The target is a bacterial alpha-D-phosphohexomutase C-terminal domain-containing protein.

Target sequence: MTAKLGNPIYQRIDAPATPEQKDRLKKLSPDDVTATTLAGDAITAKLTKAPGNQAAIGGLKVTTAEGWFAARPSGTENVYKIYAESFKDEAHLQAIFTEAEAIVTSALG

Starting nanobody, numbered sequentially along the chain: QVQLVESGGALVQPGGSLRLSCAASGFTLSDENMRWYRQAPGKEREWVAGMNSDGSRTSYEDSVKGRFTISRDDARNTVYLQMNSLKPEDTAVYYCNVVDFGQYWGQGTQVTVSS

Structure prediction before any mutation:
């Protein structure tokens, strides 16, 4: 049975980061992410490289069946950018952003 | 560099069929969720169909369910939209779309359903 993928909602936000935190974010490994759920859904992948071509992400991507986030340092500002998409609704997307910030903060130590 | 190139749009009669293609480069389809949108003259772009990264889940806007099918060929890095039982209201420019560290669209391909 093919599971239904709803109409996706996508946004990007900035979160504060020092130059040290930005450098650490570029160098994260999947093992630095200890969370097992994201916005109520089981995490299906924690990525620092794209699986299909092994290209470096330059940050962290975390996926579930119902959405994902990716975090990457800004090249020019003292922020990192969180990109996220939800296949459910706006409330779920906001939960992804909240938990993404927490996951990244924890992984950065 | 991410690129998406749609093709296959044509003029067809009501009840006809078309298959649209979206050739992707700069990323691997199996890493991303892929979508088709359409935009009719004077209307907002609307979501039509989606497929998740491993191809196991598909979804459709209500007016196209049972008539349209999204699929892909990973060897060609190409996603398809099979459109059957076409109606005049399906007339639109059709776009494929991927979202990752940005939102990317193709140039679109025109589908016209008219007798």
């Amino acid at each position: 049975m093919t599971a239904k993928l709803g109409n996706p909602i996508y946004q990007r936000i900035d979160a504060p980061a020092t130059p040290e935190q930005k450098d650490r974010l570029k160098k994260l490994s999947p093992d630095d992410v200890t969370a097992t759920t994201l916005a109520g859904d089981a995490i299906t992948a924690k990525l620092t490289k794209a699986p299909g071509n092994q290209a470096a992400i330059g940050g962290l991507k975390v996926t579930t069946a119902e959405g994902w986030f990716a975090a990457r340092p800004s090249g020019t500002e003292n922020v990192y950018k969180i990109y996220a998409e939800s296949f459910k609704d706006e409330a779920h997307l906001q939960a992804i952003f909240t938990e993404a910030e927490a996951i990244v903060t924890s992984a950065l130590g | 560099q991410v690129q998406l190139v749609e093709s296959g749009g044509a003029l067809v009669q009501p009840g006809g069929s078309l298959r649209l293609s979206c050739a992707a480069s700069g990323f691997t389809l199996s890493d991303e969720n892929m979508r088709w949108y359409r935009q009719a003259p004077g209307k907002e772009r609307e979501w039509v169909a989606g497929m998740n990264s491993d191809g196991s889940r598909t979804s459709y806007e209500d007016s196209v369910k049972g008539r349209f099918t999204i699929s892909r060929d990973d060897a060609r890095n190409t996603v398809y939209l099979q459109m059957n039982s076409l109606k005049p209201e399906d007339t639109a420019v059709y776009y494929c779309n991927v979202v990752d560290f940005g939102q990317y669209w193709g140039q679109g391909t025109q589908v016209t359903v008219s007798s």

None of these binders was made or tested, and every structure and binding effect described here is a prediction.

The first candidate, R35S+S59A+V99P, was expected to hurt binding severely. In the starting design, the binder's R35 in CDR1 formed a salt bridge with target E85 and lay against target P8. Its S59 in CDR2 hydrogen-bonded to the backbone of target L5, and its V99 in CDR3 rested on target Y10. The swaps removed a charge and a hydroxyl and constrained the CDR3 backbone. The candidate could not be placed reliably on the target, so the cost of each remained unknown.

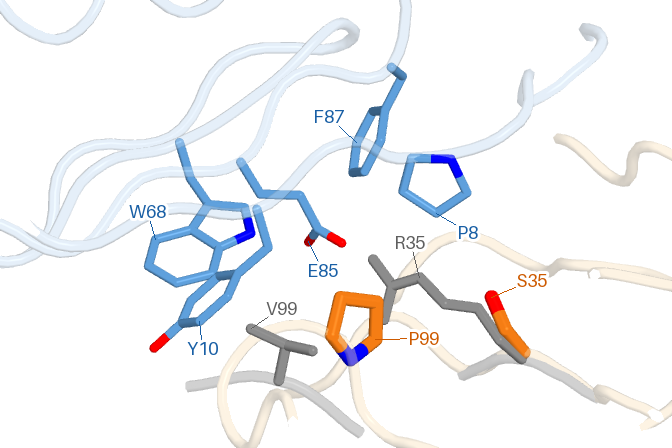
R35S and V99P laid onto the baseline pose near target P8, Y10 and E85, with old side chains gray, new ones orange and target residues blue. These views use one predicted model apiece and draw its polar contacts as dashes; a bond that most other predictions lack is treated as absent in the text.

With N33S+N52K+G102L, the modelled interface deteriorated. The binder's N33 had only grazed target W68, E85 and F87, and its G102 had brushed target Y10, while its N52 in CDR2 leaned on target L5. A long, charged lysine may have suited that leucine poorly, or CDR3 may have needed its flexible glycine. No dependable pose emerged to distinguish these possibilities.

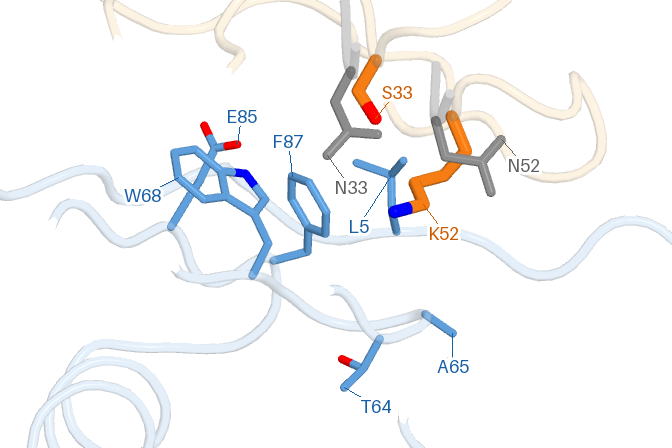
N52K and N33S, with target L5, W68, E85 and F87.

F27M+N33R+G102P brought a steep deterioration of the modelled interface. All three binder positions had been marginal contacts, with F27 in CDR1 just reaching target N53. Although arginine at 33 might have paired with target E85, it also added bulk beside two aromatic rings, and proline at 102 removed a backbone NH. The binding mode became uncertain, and the light original contacts did little to explain so large a loss.

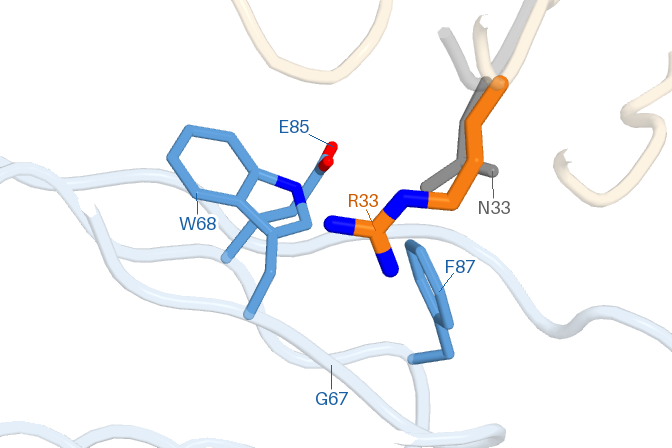
N33R laid onto the baseline pose beside target W68, E85 and F87.

The modelled interface also deteriorated sharply with D31W+R35W+V99L. The binder's D31 had sat against target P51 and hydrogen-bonded to the backbone of target G52. Tryptophan offered very different geometry for that loop, and at binder position 35 it could not form a salt bridge with target E85. Leucine enlarged the side chain facing target Y10. Lost polar pairing and crowding were both plausible, but no convincing complex was found.

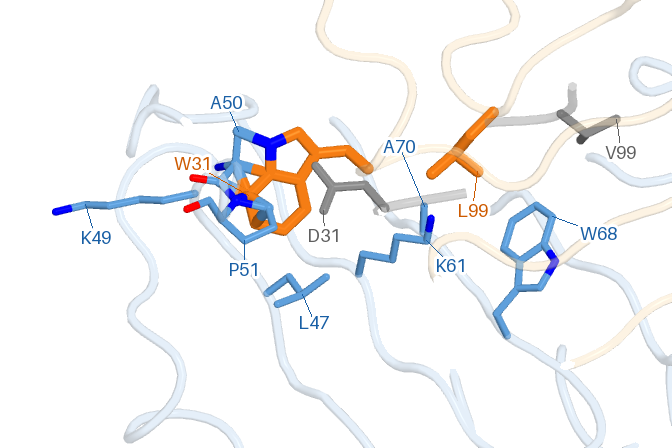
D31W and V99L, with target residues including A50, P51, K61 and W68.

R35S+R57Q was expected to hurt considerably. The binder's R57 in CDR2 had made a salt bridge with target E66, hydrogen-bonded to the backbone of target A65 and touched target A3. Together, the swaps neutralized the partners of two target glutamates, E85 and E66. The candidate had no trustworthy pose, which suggested that at least one arginine mattered.

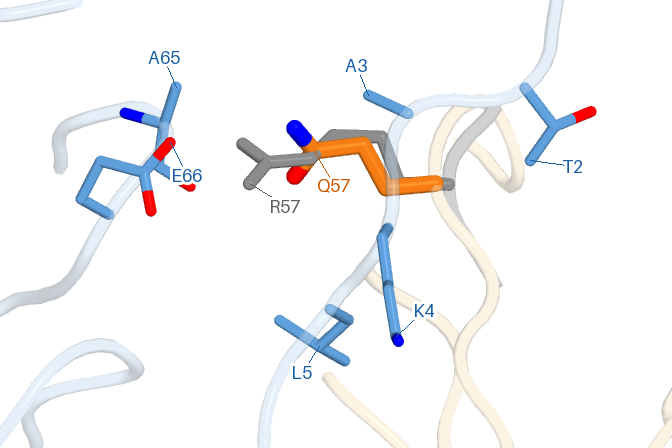
R57Q laid onto the baseline pose near target A3, A65 and E66.

For F27T+E32I+R35A, the modelled interface deteriorated badly. The binder's E32 in CDR1 had paired with target K61, so this candidate gave up two salt bridges, counting the one from binder R35 to target E85. Losing an aromatic ring at binder position 27 might also have unsettled CDR1. With the placement unresolved, these explanations could not be separated.

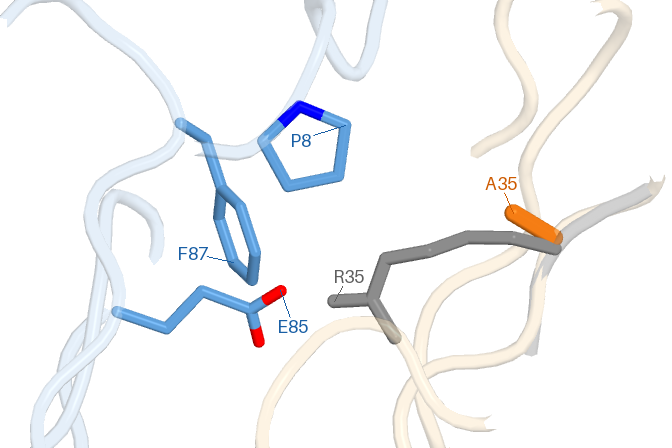
R35A laid onto the baseline pose, facing target P8, E85 and F87.

F27P+N52D was expected to hurt. Proline restricted the backbone at a binder position that had hardly met the target. Aspartate kept roughly the shape of the binder's N52 but introduced a negative charge where it had touched the nonpolar target L5. Either could have been costly, and the model offered no reliable arrangement to inspect.

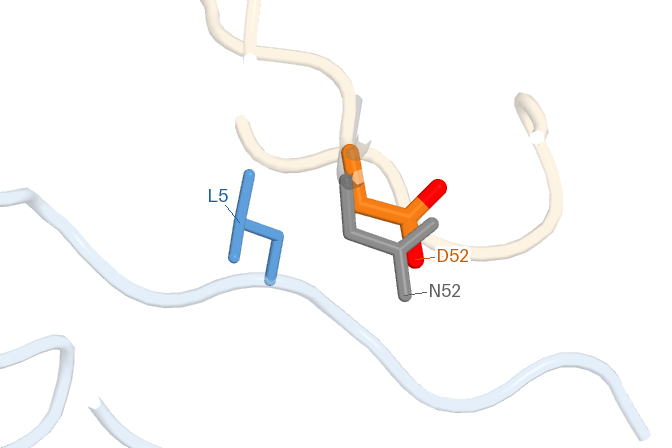
N52D beside target L5.

S59N+F101L made the modelled interface deteriorate. The binder's F101 in CDR3 had spread its ring across target I57, A70, R72 and Y83, and leucine offered less surface for that patch. Asparagine at binder position 59 remained polar but had a different reach from the serine bonded to the backbone of target L5. The pose was again doubtful, and neither swap could be blamed individually.

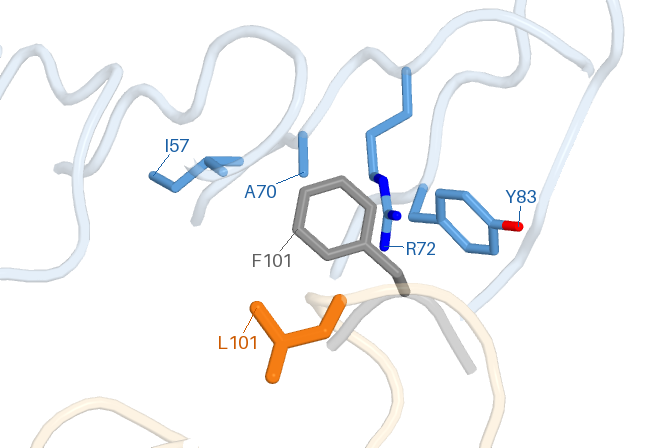
F101L among target I57, A70, R72 and Y83.

A large deterioration of the modelled interface followed R35N+N52V. Asparagine at binder position 35 was too short to mimic arginine and had no charge to offer target E85. Valine at binder position 52 seemed chemically reasonable beside target L5, although it gave up side-chain hydrogen bonding. Any benefit from it was hidden in a candidate that found no well-defined position on the target.

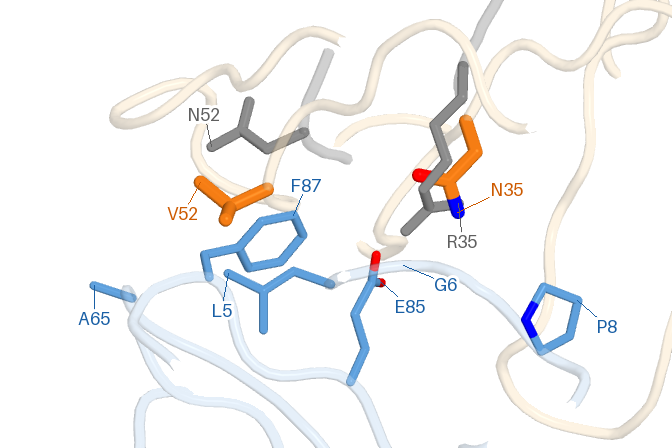
R35N and N52V, with target residues including L5, P8 and E85.

S56L+D100L was expected to hurt a great deal. The binder's S56 in CDR2 had no lasting target contact, whereas its D100 in CDR3 formed a salt bridge with target K61 and a backbone hydrogen bond to target Y10. Losing that negative charge was the likelier cause, though this was an inference from paired swaps with no credible pose. The starting design remained the baseline.

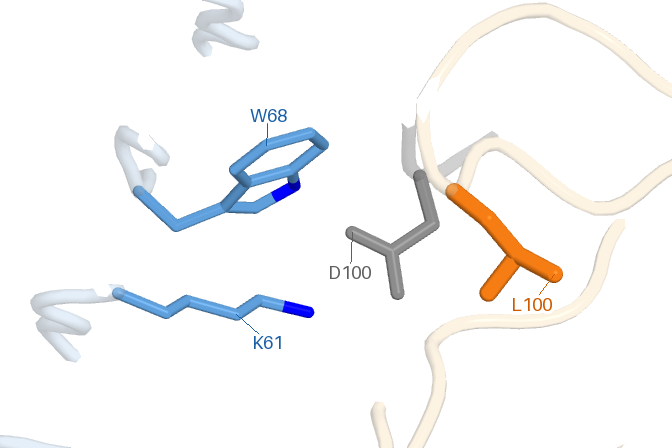
D100L laid onto the baseline pose near target K61 and W68.

With T28I+N33S+V99G, the modelled interface improved greatly, and this candidate became the baseline. In CDR1, the binder's I28 kept the threonine's contact with target G52 and extended it to target N53. Its smaller S33 settled against target W68, while its G99 retained only a faint contact with target Y10.

The binder also shifted, perhaps because two smaller residues let it seat differently. Its R35 now lay on target Y10, its N52 met target F87, and its S53 hydrogen-bonded to target K61. Binder R35 left target P8 and lost its salt bridge to E85, and binder E32 lost its bridge to target K61, so neither bridge was indispensable. N33S had already appeared in an unfavorable combination, which showed how little a group's result could say about one member.

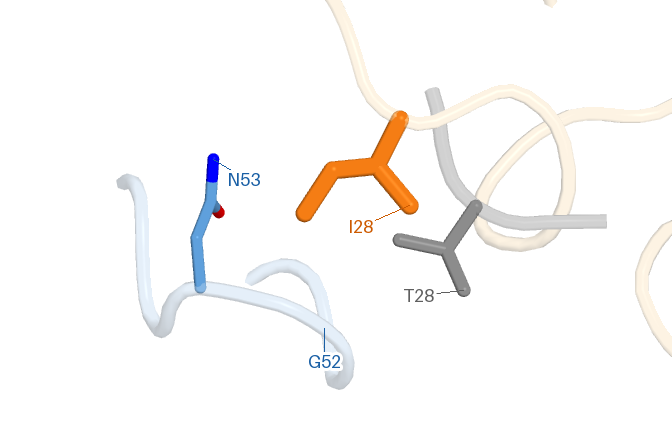
T28I beside target G52 and N53.

On this baseline, D31E+R35W was expected to hurt heavily. The binder's D31 had fitted against target A50 and P51 while bonding to the backbone of target G52, and glutamate's extra carbon may have spoiled that fit. Tryptophan replaced the flexible binder arginine on target Y10 with a rigid, uncharged ring. No reliable pose remained, suggesting that arginine at 35 might matter even without its salt bridge.

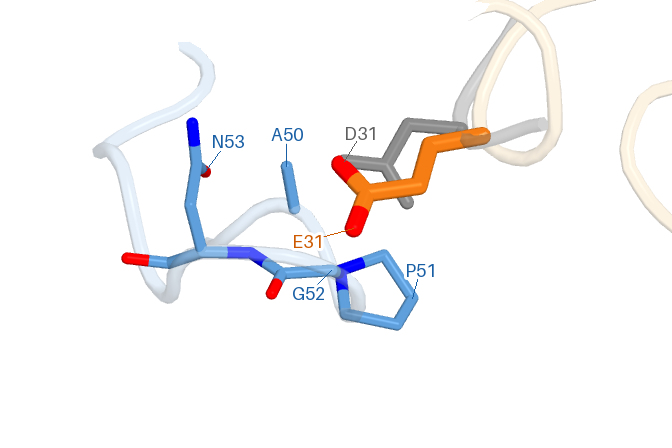
D31E laid onto the baseline pose along target A50, P51, G52 and N53.

The modelled interface deteriorated drastically with D31E+R35D+D100K. Besides lengthening binder residue 31, this candidate reversed two charges. The binder's D100 had nestled against target K61 and W68 and paired with that lysine, so K100 would have faced a like charge. Aspartate at binder position 35 would similarly have been near target E85. Repulsion was a reasonable explanation, although the complex was too uncertain to show it.

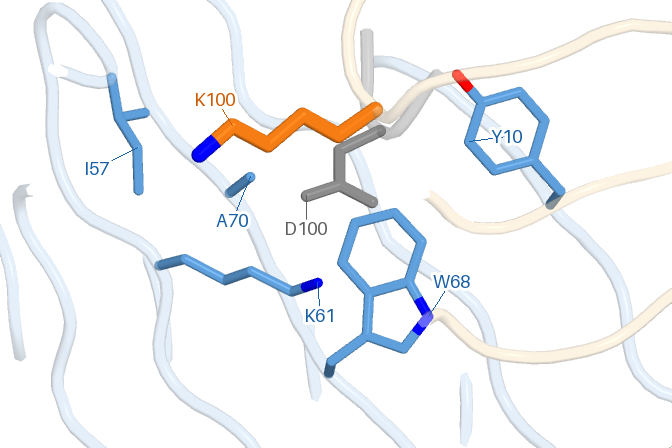
D100K laid onto the baseline pose near target Y10, K61 and W68.

S59I+F101L was expected to help, and both swaps were carried forward. In the baseline, the binder's S59 had touched target P8 and F87 without making a hydrogen bond. Isoleucine lay against target I9 and F87, a good nonpolar match. The binder's L101 kept target R72 and Y83 but gave up the phenylalanine's contacts with I57, A70 and A71.

The pose moved again. Binder R35 recovered its salt bridge to target E85, and in the framework, Y37 hydrogen-bonded to target N7 and W47 reached target I9. Meanwhile, binder I28, D31 and S53 lost their contacts with target N53, A50 and K61, respectively. F101L had fared poorly alongside S59N, so its value appeared to depend on the residue at 59, the changed baseline or both.

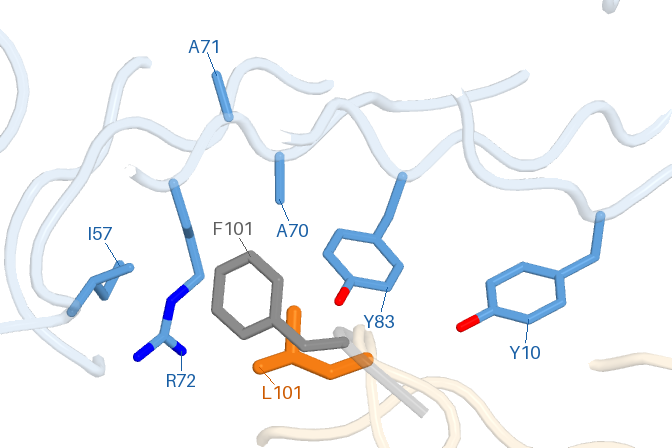
F101L, with target residues including I57, A70, R72 and Y83.

R57K+D100M caused the modelled interface to deteriorate steeply. The binder's K57 preserved the salt bridge to target E66 and the contact with target F87, but lost arginine's hydrogen bond to the F87 backbone. Its M100 touched target I57, K61, W68 and A70, yet lacked both the salt bridge to K61 and the backbone hydrogen bond to target Y10. As the binder shifted, its S33 traded target W68 for a hydrogen bond to E85, and its I28 took over from D31 in bonding to the target G52 backbone. Broader nonpolar contact apparently could not repay the lost polar interactions.

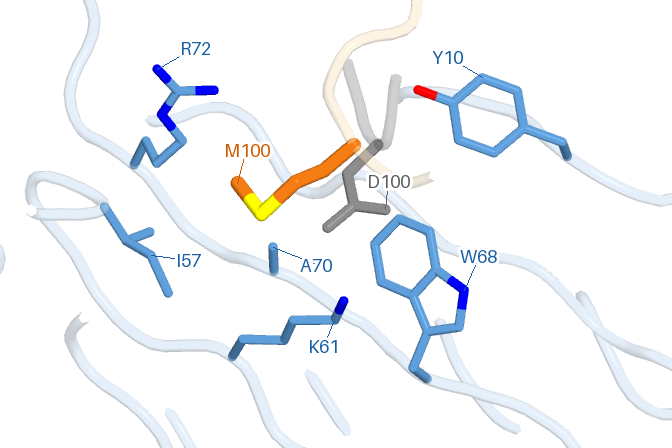
D100M laid among target Y10, I57, K61, W68 and A70.

With E32Y+M34S+G55T, the modelled interface improved, and the swaps were kept. The binder's E32 no longer had a stable partner, and Y32 only skimmed target A50 and K61. Binder positions 34 in CDR1 and 55 in CDR2 made no persistent target contact before or after. Nearby, binder D31 gained contacts with target A50 and P51, and binder S33 left target W68 to hydrogen-bond with E85. The swapped residues' own contacts did not explain the gain, which may have come from subtle loop adjustments.

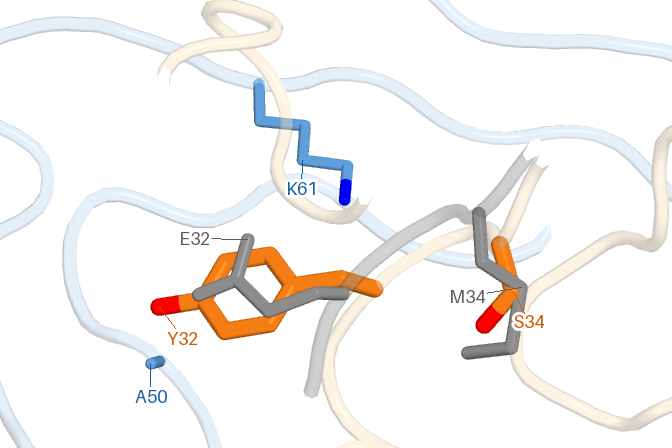
E32Y and M34S, with target A50 and K61.

That candidate was the best overall, with a confidently modelled interface expected to be far better than the starting one. It carried T28I+E32Y+N33S+M34S+G55T+S59I+V99G+F101L.

Final sequence: QVQLVESGGALVQPGGSLRLSCAASGFILSDYSSRWYRQAPGKEREWVAGMNSDTSRTIYEDSVKGRFTISRDDARNTVYLQMNSLKPEDTAVYYCNVGDLGQYWGQGTQVTVSS

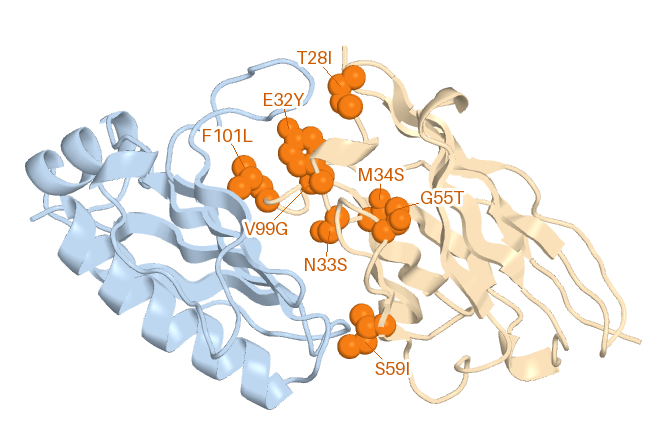
The whole final complex, with the target pale blue, the binder pale orange and side chains that differ from the start as orange spheres.

The predictions favor a binder that matches this target's charges. Aspartate at binder position 100 paired with target K61, arginine at 35 lay on target Y10 and paired with E85, and arginine at 57 paired with target E66. Aspartate at binder position 31 fitted the target's A50 to G52 loop. Every candidate that replaced one of these four deteriorated sharply, though none tested a replacement alone.

Around those anchors, the predictions favor medium-sized nonpolar side chains on the binder: I28 at target G52, I59 at target I9 and F87, and L101 at target R72 and Y83. They also favor small residues at binder positions 33 and 99, with S33 bonding to target E85. Binder N52 held the target's A65 backbone and F87, framework Y37 and W47 engaged the target's G6 to I9 stretch, and the backbones of binder D100 and G102 bonded to target Y10. The changes to avoid, on this computed evidence, are neutralizing or reversing the anchor charges, adding bulk at 31, 33 or 99, and placing proline at 27, 99 or 102.